# Strand pairing on a HypA/HybF protein: a mutation-by-mutation walkthrough

## The target and the site

The target is a HypA/HybF zinc finger protein from Anaerosolibacter, and the sequence used here may be only one domain of it. Proteins of this family help deliver nickel to hydrogenase enzymes during their maturation.

Target sequence: MHDTILLGRISQALDGLCKENNILKVDQILVGVSPNSHVNSENLKTYLQEHNAPAVGEWTDVLVQKEEIEEQSAVIHSLKGDILAR

The binder is a 76-residue miniprotein.

Starting design: MKKKKELYAYVFMKEDSSEDEVFLFPDEKTYKKFVKIVRKAYREAKKNEKDYYKNGGNFSYKDIVKDVKKEFEKQQ

Folding the sequences together gives this model.
């Protein structure tokens, strides 16, 4: 239950990044979480596929790593994807 | 035609906060330099907190990130 709050924050931030940067499809997202976080690659990918479609799908590589950051927090480090060509 | 884009962002999110810290960087080298500085600052802050000289438990990771970003923008 508590995991859905942080997952939702990541989802909202990803949506903003995609809109501001015209990213149509996400190839890879790298997220850092605290060592005790329940967020992992599997549950984050499942969440993002549900809430950030069609930008995120089965093709998306969702990488989660543990980091020395504050508990109950996360960092998006990088986003790789396809953009609209002019 | 689709083009590939690599975005280097430090987007800090916390469960209990309604505000995120969002910083974008021009390339991976600049981004990695920023992250190293933040990690060092955080380790230093945690040592002081544990040593009782800090105002125990009032330090904020968010404030550390903001302070590092300010210094980073001043040019190194």
């Amino acid at each position: 239950m508590h995991d859905t709050i942080l997952l939702g924050r990541i989802s909202q931030a990803l949506d903003g990044l995609c809109k501001e940067n015209n990213i149509l499809k996400v190839d890879q997202i790298l997220v850092g979480v605290s060592p005790n976080s329940h967020v992992n690659s599997e549950n984050l990918k499942t969440y993002l596929q549900e809430h950030n479609a069609p930008a995120v799908g089965e093709w998306t590589d969702v990488l989660v790593q543990k980091e020395e950051i504050e508990e109950q927090s996360a960092v998006i480090h990088s986003l790789k994807g396809d953009i609209l060509a002019r | 035609m689709k083009k590939k884009k690599e975005l280097y962002a430090y987007v800090f999110m916390k469960e209990d906060s309604s505000e995120d810290e969002v910083f974008l960087f021009p390339d991976e080298k600049t981004y990695k330099k920023f992250v190293k500085i933040v990690r060092k600052a955080y380790r230093e802050a945690k040592k002081n907190e544990k040593d009782y000289y800090k105002n125990g438990g009032n330090f904020s990771y968010k404030d550390i990130v903001k302070d590092v970003k300010k210094e980073f923008e001043k040019q190194q």

The site has three parts: one face of the target's first helix (His2 to Asn21), the strand running from Ser73 to Ile83, and the loop just before that strand (Glu68 to Gln72). The helix face offers oily residues such as Ile5, Leu6, Ile10 and Leu17, with Arg9 among them. The binder's first strand lies alongside the target strand, joined to it by backbone hydrogen bonds, while its two helices supply a few contacts near the loop.

Everything here, structures and outcomes alike, comes from computer prediction; no binding has been measured in the lab. Each design below carries its mutations on top of the running best, which at first is the starting design.

## Leu7Asn + Glu15Ser

Leu7Asn + Glu15Ser is inferior by the score, so the starting design remains the running best. Leu7 sits in the binder's first strand, where its side chain rests on target Leu17, Asn21 and Leu79. Asn7 keeps the backbone bond to Leu79 but loses all that side-chain contact. Glu15, in the loop after the strand, touches Ile5, Leu6 and Gln72; Ser15 keeps the first two and adds a side-chain hydrogen bond to the backbone of Gln72. Putting a polar side chain against leucines is a likely cost, though this pair alone can't separate the two mutations.

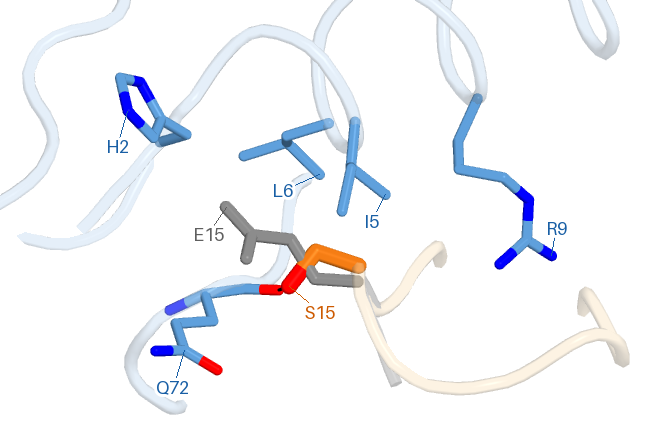
Glu15Ser near target His2, Ile5, Leu6, Arg9 and Gln72, with the old side chain in gray, the new one in orange and the target's residues in blue. Throughout, dashed lines are the polar contacts of just the one model drawn; a bond that most other predictions lack is treated as absent in the text.

## Tyr10Asn + Ser17Ala

With Tyr10Asn + Ser17Ala, computed binding stays about where it was, and the running best is unchanged. Tyr10, in the first strand, lies against target Val75; the smaller Asn10 makes only faint contact with Val75 and Ile76. Ser17, in the following loop, bonds to Arg9 through its backbone, so Ala17 can keep that bond. Elsewhere, the binder's Tyr61 picks up contact with Val75, which may offset some of what Tyr10 gave.

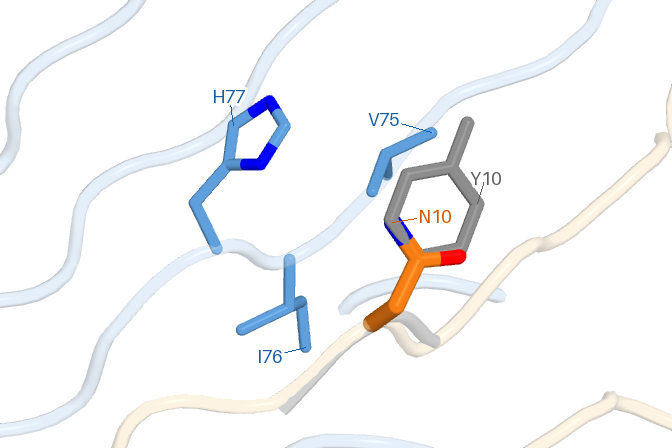
Tyr10Asn beside target Val75, Ile76 and His77.

## Lys3Leu + Arg39His

Lys3Leu + Arg39His is predicted to bind about as well as the running best, which stays in place. Residue 3 opens the first strand, and as lysine or leucine it covers Ile83 and Ala85 and pairs with the backbone of Ile83. On the binder's first helix, Arg39 has a salt bridge with target Glu67; His39 replaces it with a hydrogen bond and direct contact. Both positions keep their target partners, which fits the flat result.

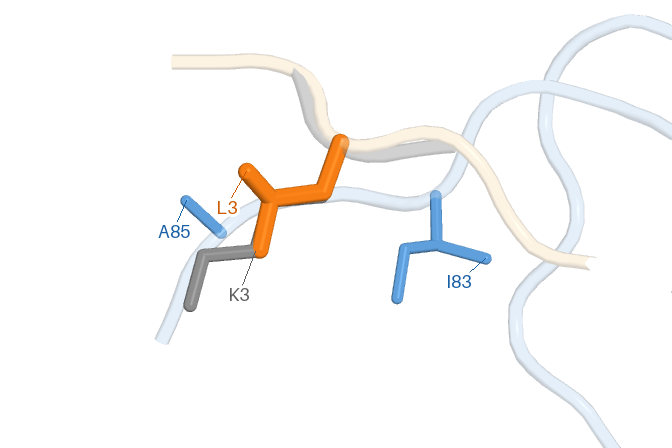
Lys3Leu against target Ile83 and Ala85.

## Leu7Arg + Asp16Asn

Leu7Arg + Asp16Asn is predicted to diminish binding, and the running best stands. Arg7 keeps the backbone bond to Leu79 and gains a hydrogen bond to Asn21, but its side chain no longer rests on Leu17 or Leu79. Residue 16 has no steady target contact before or after, so the loss more likely comes from position 7. A charged side chain probably suits this oily spot poorly, even with a new polar partner.

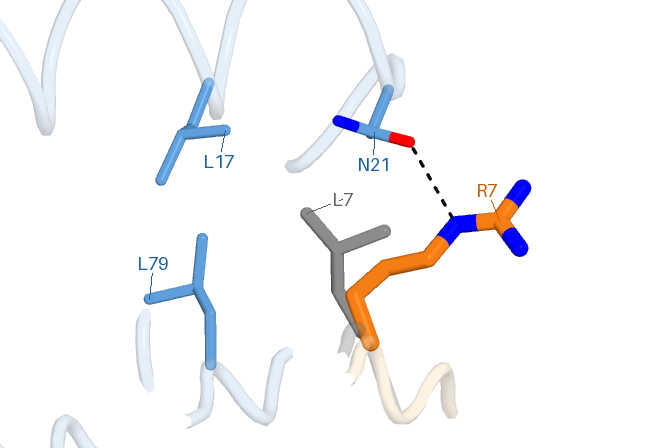
Leu7Arg near target Leu17, Asn21 and Leu79.

## Lys4Arg + Ala9Val

Lys4Arg + Ala9Val is predicted to bind more tightly and becomes the new running best. Lys4 starts with salt bridges to target Asp27 and Asp82; in this model Arg4 shows only light contact with Gly81 and Asp82. Ala9 offers just its backbone bond to His77. Val9 keeps that bond and adds side-chain contact with Leu17 and Ile76, while the binder's Val11 lets go of Leu17 and Met13 lets go of Ala13. The extra oily surface at position 9 is a plausible source of the gain, but the mutations are never tested apart.

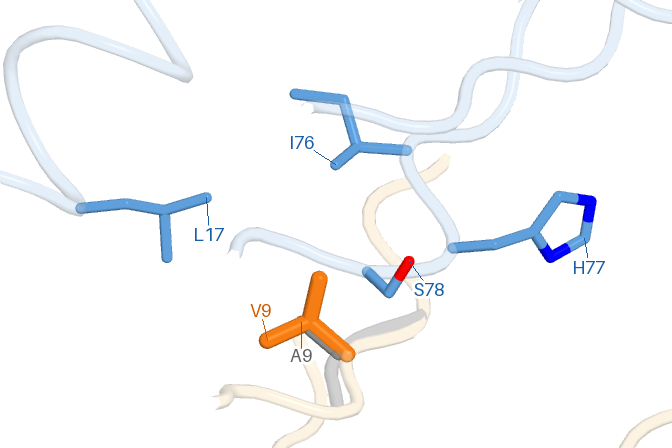
Ala9Val near target Leu17, Ile76, His77 and Ser78.

## Lys5Glu + Tyr42Asn

Computed binding goes down with Lys5Glu + Tyr42Asn, so the design with Arg4 and Val9 is kept. Lys5 lies against target Asn21 and Ile83 and pairs with the backbone of Gly81; Glu5 keeps the pairing and Ile83 but leaves Asn21. On the first helix, Tyr42 covers Glu68 and Ile69, whereas Asn42 only grazes Glu68. The neighboring Arg43 also loses its salt bridge with Glu68. The smaller, polar Asn42 covers less of the loop, which may contribute, but Lys5Glu can't be ruled out as the cause.

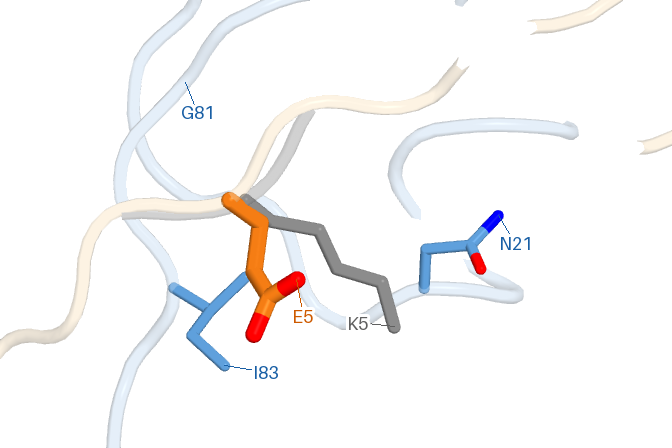
Lys5Glu near target Asn21, Gly81 and Ile83.

## Lys5Ile + Glu15Leu

Lys5Ile + Glu15Leu scores level with the running best and doesn't replace it. Ile5 leaves Asn21 but reaches Ile23, Gly81 and Ile83, with the backbone pairing to Gly81 intact. Leu15 keeps every contact Glu15 had with Ile5, Leu6 and Gln72, and removes a negative charge that sat close to target Asp3. The binder's Leu7 loses its contact with Ile23. Nothing here shows why added oily surface brings no predicted gain.

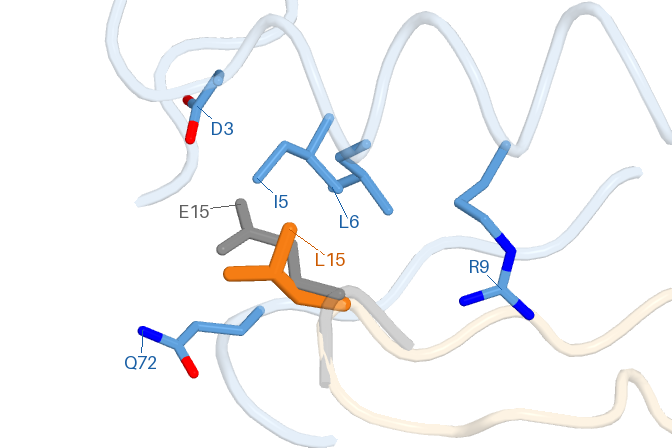
Glu15Leu near target Asp3, Ile5, Leu6, Arg9 and Gln72.

## Lys2Pro + Ser18Glu

For Lys2Pro + Ser18Glu, the prediction is essentially no change, and the running best carries on. Lys2, in the loop before the first strand, has slight contact with target Asp82 and Ile83; Pro2 has equally slight contact with Ile83 and Leu84. Residue 18 stays at the fringe of Arg9 as either serine or glutamate. The one loss is a side-chain hydrogen bond from the binder's Lys14 to the backbone of Glu71. With so little contact at either mutated position, little effect is expected.

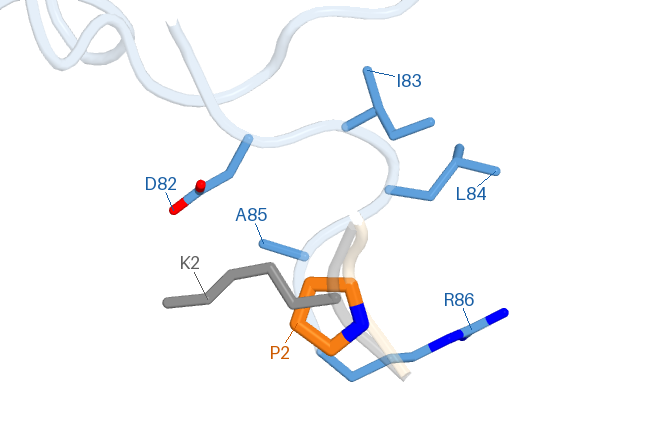
Lys2Pro near target Asp82, Ile83, Leu84, Ala85 and Arg86.

## Met13Asp + Lys14Leu

Met13Asp + Lys14Leu is inferior by the score, leaving the running best as it was. Met13, late in the first strand, covers Arg9, Ile10, Ala74, Val75 and Ile76. Asp13 gains a salt bridge with Arg9 but gives up the other four, and its backbone bond moves from Ala74 to Ser73. Lys14 has a salt bridge with Glu70, which Leu14 can't form. Lost oily contact at 13 and lost charge pairing at 14 could both matter, and this design can't say which counts more.

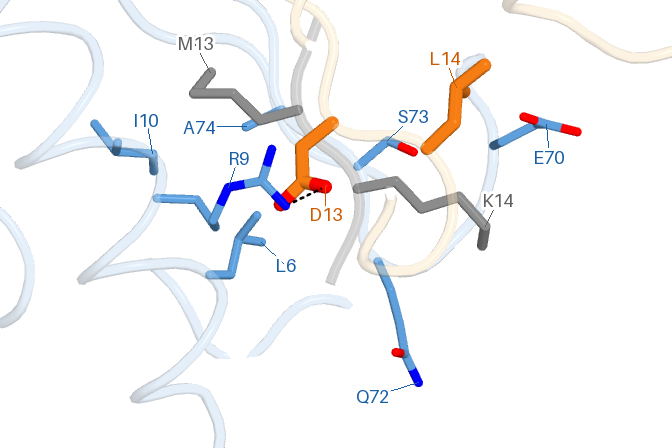
Met13Asp and Lys14Leu near target Leu6, Arg9, Ile10, Glu70, Gln72, Ser73 and Ala74.

## Val11Ile + Ser18Glu

Val11Ile + Ser18Glu leaves computed binding about the same, and the running best holds. Val11, mid-strand, pairs with the backbone of Ile76 and touches its side chain. The longer Ile11 keeps both and also reaches Ala13 and Leu17 on the target helix. Glu18 again stays at the edge of Arg9, and Leu7 loses Ile23. The contacts don't explain why the wider reach at 11 earns nothing.

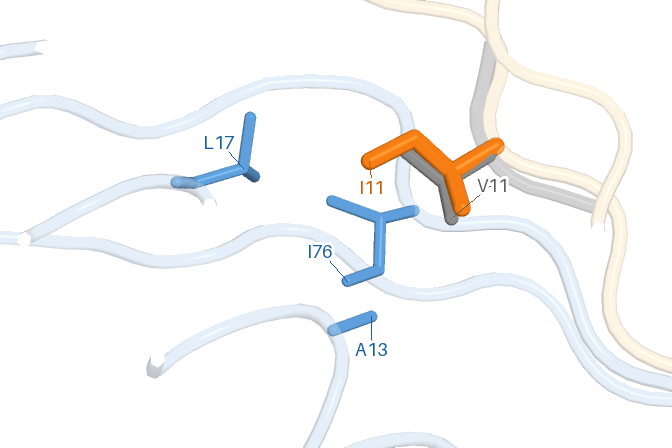
Val11Ile near target Ala13, Leu17 and Ile76.

## Leu7Pro + Lys14Tyr

Leu7Pro + Lys14Tyr is predicted to bind far more weakly, and the running best is retained. Leu7 covers Asn21, Ile23 and Leu79 and pairs with the backbone of Leu79. Pro7 loses that pairing and keeps only light contact with His77, Ser78 and Leu79. Tyr14 gives up the salt bridge with Glu70 but touches Glu70, Gln72 and Ser73 and adds a backbone bond to Arg9. Proline has no backbone N-H to give, so a break in the strand pairing is a likely cause, though Lys14Tyr may add to it.

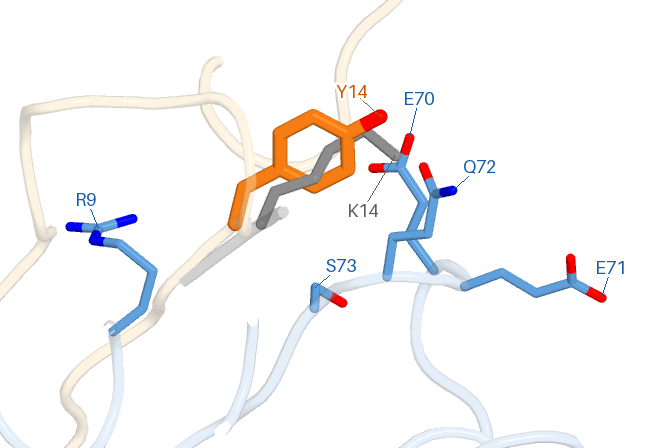
Lys14Tyr near target Arg9, Glu70, Glu71, Gln72 and Ser73.

## Tyr8Trp + Phe12Leu

Tyr8Trp + Phe12Leu is superior by the score and becomes the new running best, on top of Arg4 and Val9. Both positions are in the first strand. Tyr8 rests on target Ser78, and so does Trp8. Phe12 lies on Ser73, while Leu12 makes only loose contact with Ser73, Ala74 and Val75. Lys14 also loses its contact with Ser73 and its bond to the backbone of Glu71. These contacts don't account for the gain, and the two mutations are never separated.

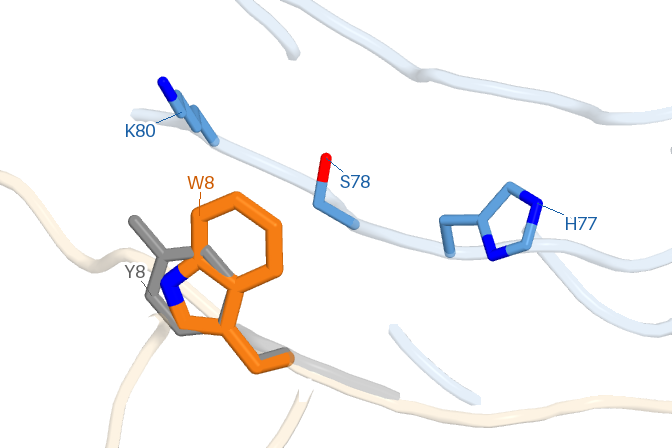
Tyr8Trp near target His77, Ser78 and Lys80.

## Glu15Ala + Tyr61Thr

Glu15Ala + Tyr61Thr is predicted to diminish binding, so the running best, now with Trp8 and Leu12, stays. Glu15 touches His2, Ile5, Leu6 and Gln72; Ala15 keeps only Leu6 and the backbone bond to Gln72. Tyr61, on the binder's second helix, lies on Ile69 and Glu70. Thr61 loses Ile69, though it gains hydrogen bonds with Glu70. Both side chains shrink, and either loss of coverage could explain the drop.

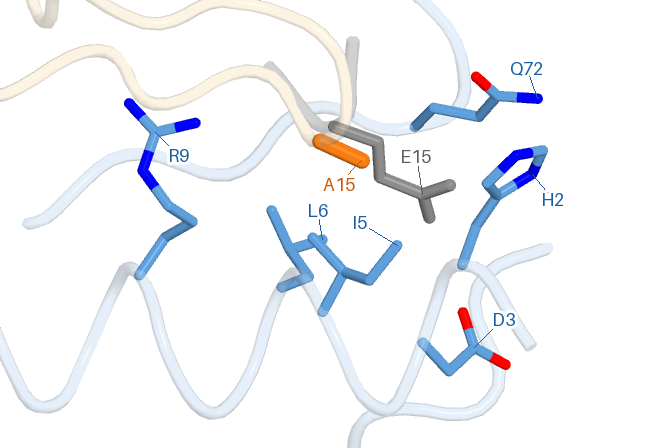
Glu15Ala near target His2, Asp3, Ile5, Leu6, Arg9 and Gln72.

## Met13Ile + Tyr61Ile

Computed binding falls with Met13Ile + Tyr61Ile, and the running best is unchanged. Ile13 trades Val75 for Ala13 but keeps Arg9, Ile10, Ala74, Ile76 and the backbone pairing. Ile61 still touches Ile69 and Glu70 and adds a backbone bond to Glu70. On contacts alone the design looks nearly intact. One possible reason is the loss of the aromatic ring at 61, which Thr61 also lacked, but Met13Ile may share the blame.

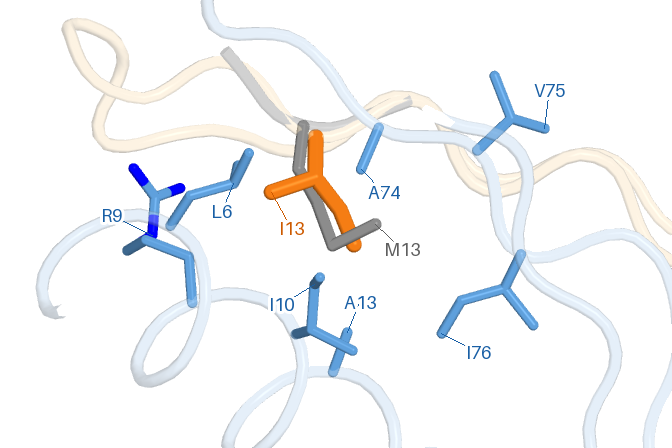
Met13Ile near target Leu6, Arg9, Ile10, Ala13, Ala74, Val75 and Ile76.

## Val11Ile + Tyr61Ile

Val11Ile + Tyr61Ile is predicted to bind more weakly than the running best, which remains. Ile11 once more gains Ala13 and Leu17 while keeping Ile76, and Ile61 holds on to Ile69 and Glu70. Since Val11Ile made no difference alongside Ser18Glu, suspicion falls on Tyr61Ile. Again, losing the aromatic ring would fit, even though the listed contacts survive.

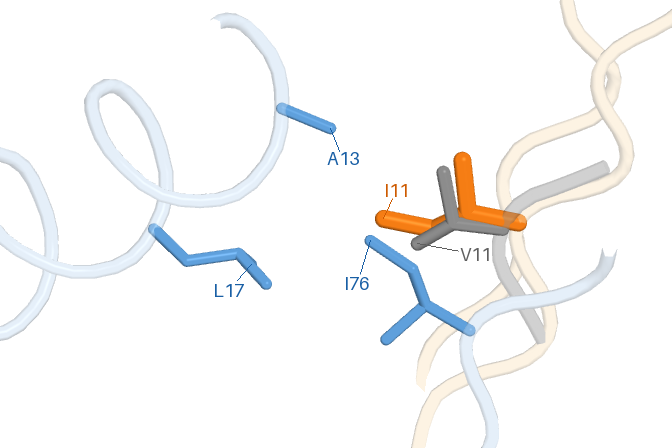
Val11Ile, here paired with Tyr61Ile, near target Ala13, Leu17 and Ile76.

## Val11Ile + Glu15Ala

Val11Ile + Glu15Ala comes out on a par with the running best, which isn't replaced. Ile11 makes the same added contacts with Ala13 and Leu17. Ala15 loses Ile5 and its side-chain contact with Gln72, but keeps His2, Leu6 and the backbone bond to Gln72. That surviving backbone bond may be why a small side chain is tolerated here. It also makes Tyr61Thr the likelier cause of the earlier drop with Glu15Ala.

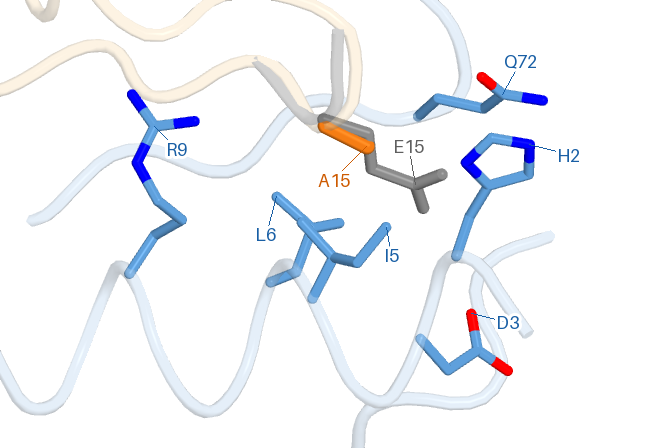
Glu15Ala, here paired with Val11Ile, near target His2, Asp3, Ile5, Leu6, Arg9 and Gln72.

## Glu6Asp + Asp20Asn

Glu6Asp + Asp20Asn has no clear effect on computed binding, so the running best stays. Glu6, in the first strand, lies against target Lys80, and the shorter Asp6 does too, with the same negative charge. Asp20, in the loop, has a salt bridge with Arg9; the uncharged Asn20 loses it and only brushes Ala13. Glu15 gains a backbone bond to Arg9, and Met13 gains contact with Ala13, which may make up for the loss.

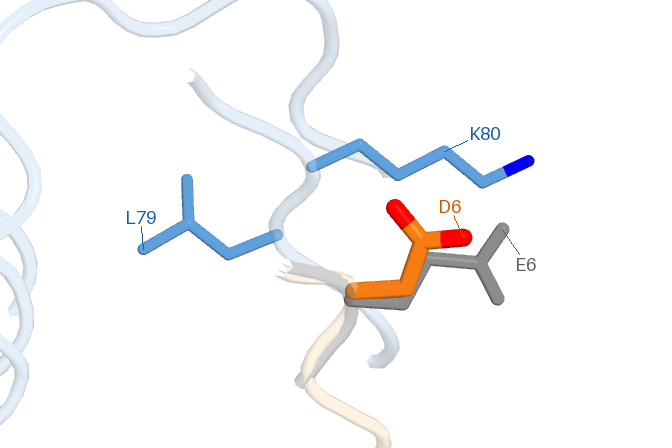
Glu6Asp near target Leu79 and Lys80.

## Lys2His + Ser17Asn

Lys2His + Ser17Asn is predicted to match the running best, not beat it. Lys2 now has a salt bridge with target Asp82, which His2 swaps for slight contact with Leu24 and Ile83. Arg4 also loses its salt bridge with Asp27. Asn17 loses the backbone bond to Arg9, but neighboring Ser18 takes it up through its own backbone. That replacement may help explain why the loop mutation costs so little.

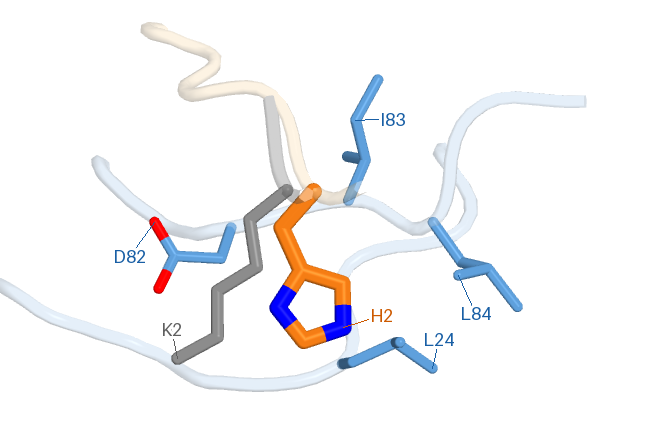
Lys2His near target Leu24, Asp82, Ile83 and Leu84.

## Tyr42Leu + Tyr61Phe

Tyr42Leu + Tyr61Phe makes no real difference to computed binding, and the running best stands. Leu42 has looser contact with Glu68 and Ile69 than Tyr42, and Arg43 loses its salt bridge with Glu68. Phe61 keeps Ile69 and Glu70. Phenylalanine is tyrosine without the hydroxyl, so the result suggests that the ring at 61 matters more than the hydroxyl.

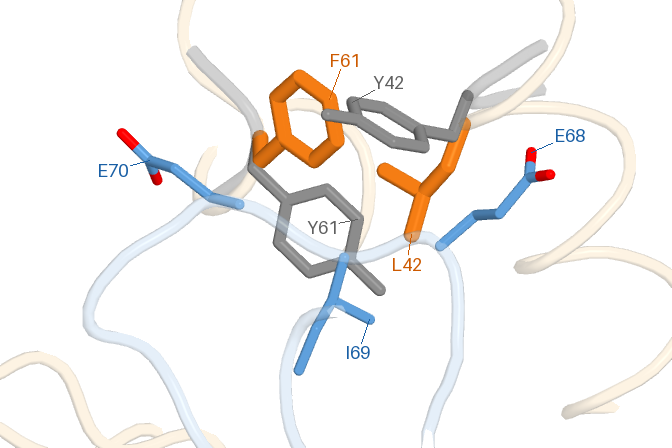
Tyr42Leu and Tyr61Phe near target Glu68, Ile69 and Glu70.

## The overall best design

The overall best is the starting design plus Lys4Arg, Tyr8Trp, Ala9Val and Phe12Leu. It is predicted to bind far better than the start, with a confidently modelled interface. In this model Arg4 has salt bridges with target Asp27 and Asp82, and Val9 covers Leu17 and Ile76.

Final design: MKKRKELWVYVLMKEDSSEDEVFLFPDEKTYKKFVKIVRKAYREAKKNEKDYYKNGGNFSYKDIVKDVKKEFEKQQ

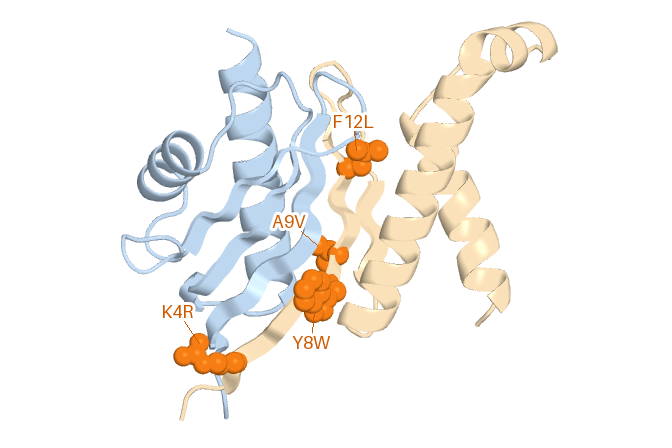
The whole final complex, with the target in pale blue, the binder in pale orange and the side chains that differ from the start as orange spheres.

## What this target wants from a binder

The predictions favor a binder strand that pairs without a break along target residues Ser73 to Ile83, with oily side chains facing the first helix.

Position 7 gives the most consistent lesson. It wants an oily side chain against Leu17, Asn21 and Leu79, and asparagine, arginine and proline all come with predicted losses, the proline design's being the largest. Position 9 appears to suit valine, though its gain arrived together with Lys4Arg. Position 11 accepts valine or isoleucine equally. At 13, methionine is the safest choice: aspartate and isoleucine both sat in weaker designs, but each had a partner that could share the blame.

Near the target loop, position 61 favors an aromatic residue. Phenylalanine is tolerated, while both isoleucine designs and the threonine design are predicted to be weaker. At position 42, leucine is tolerated; asparagine appeared only in a weaker design, alongside Lys5Glu. Position 5 accepts isoleucine as well as lysine, so a positive charge doesn't seem essential there, and glutamate remains doubtful.

Arg4 can face Asp27 and Asp82, which suits its charge, and Trp8 and Leu12 came with a gain that the contacts don't explain. Keeping Lys14 opposite Glu70 is sensible, but its replacements were never tested alone.

Positions 2, 3, 6, 10, 17, 18, 20 and 39 tolerated the changes tried, as did 15 when changed to alanine or leucine, so they leave room for other design needs. The main things to avoid are polar or charged side chains at position 7, proline within the pairing strand, and the loss of the aromatic ring at 61.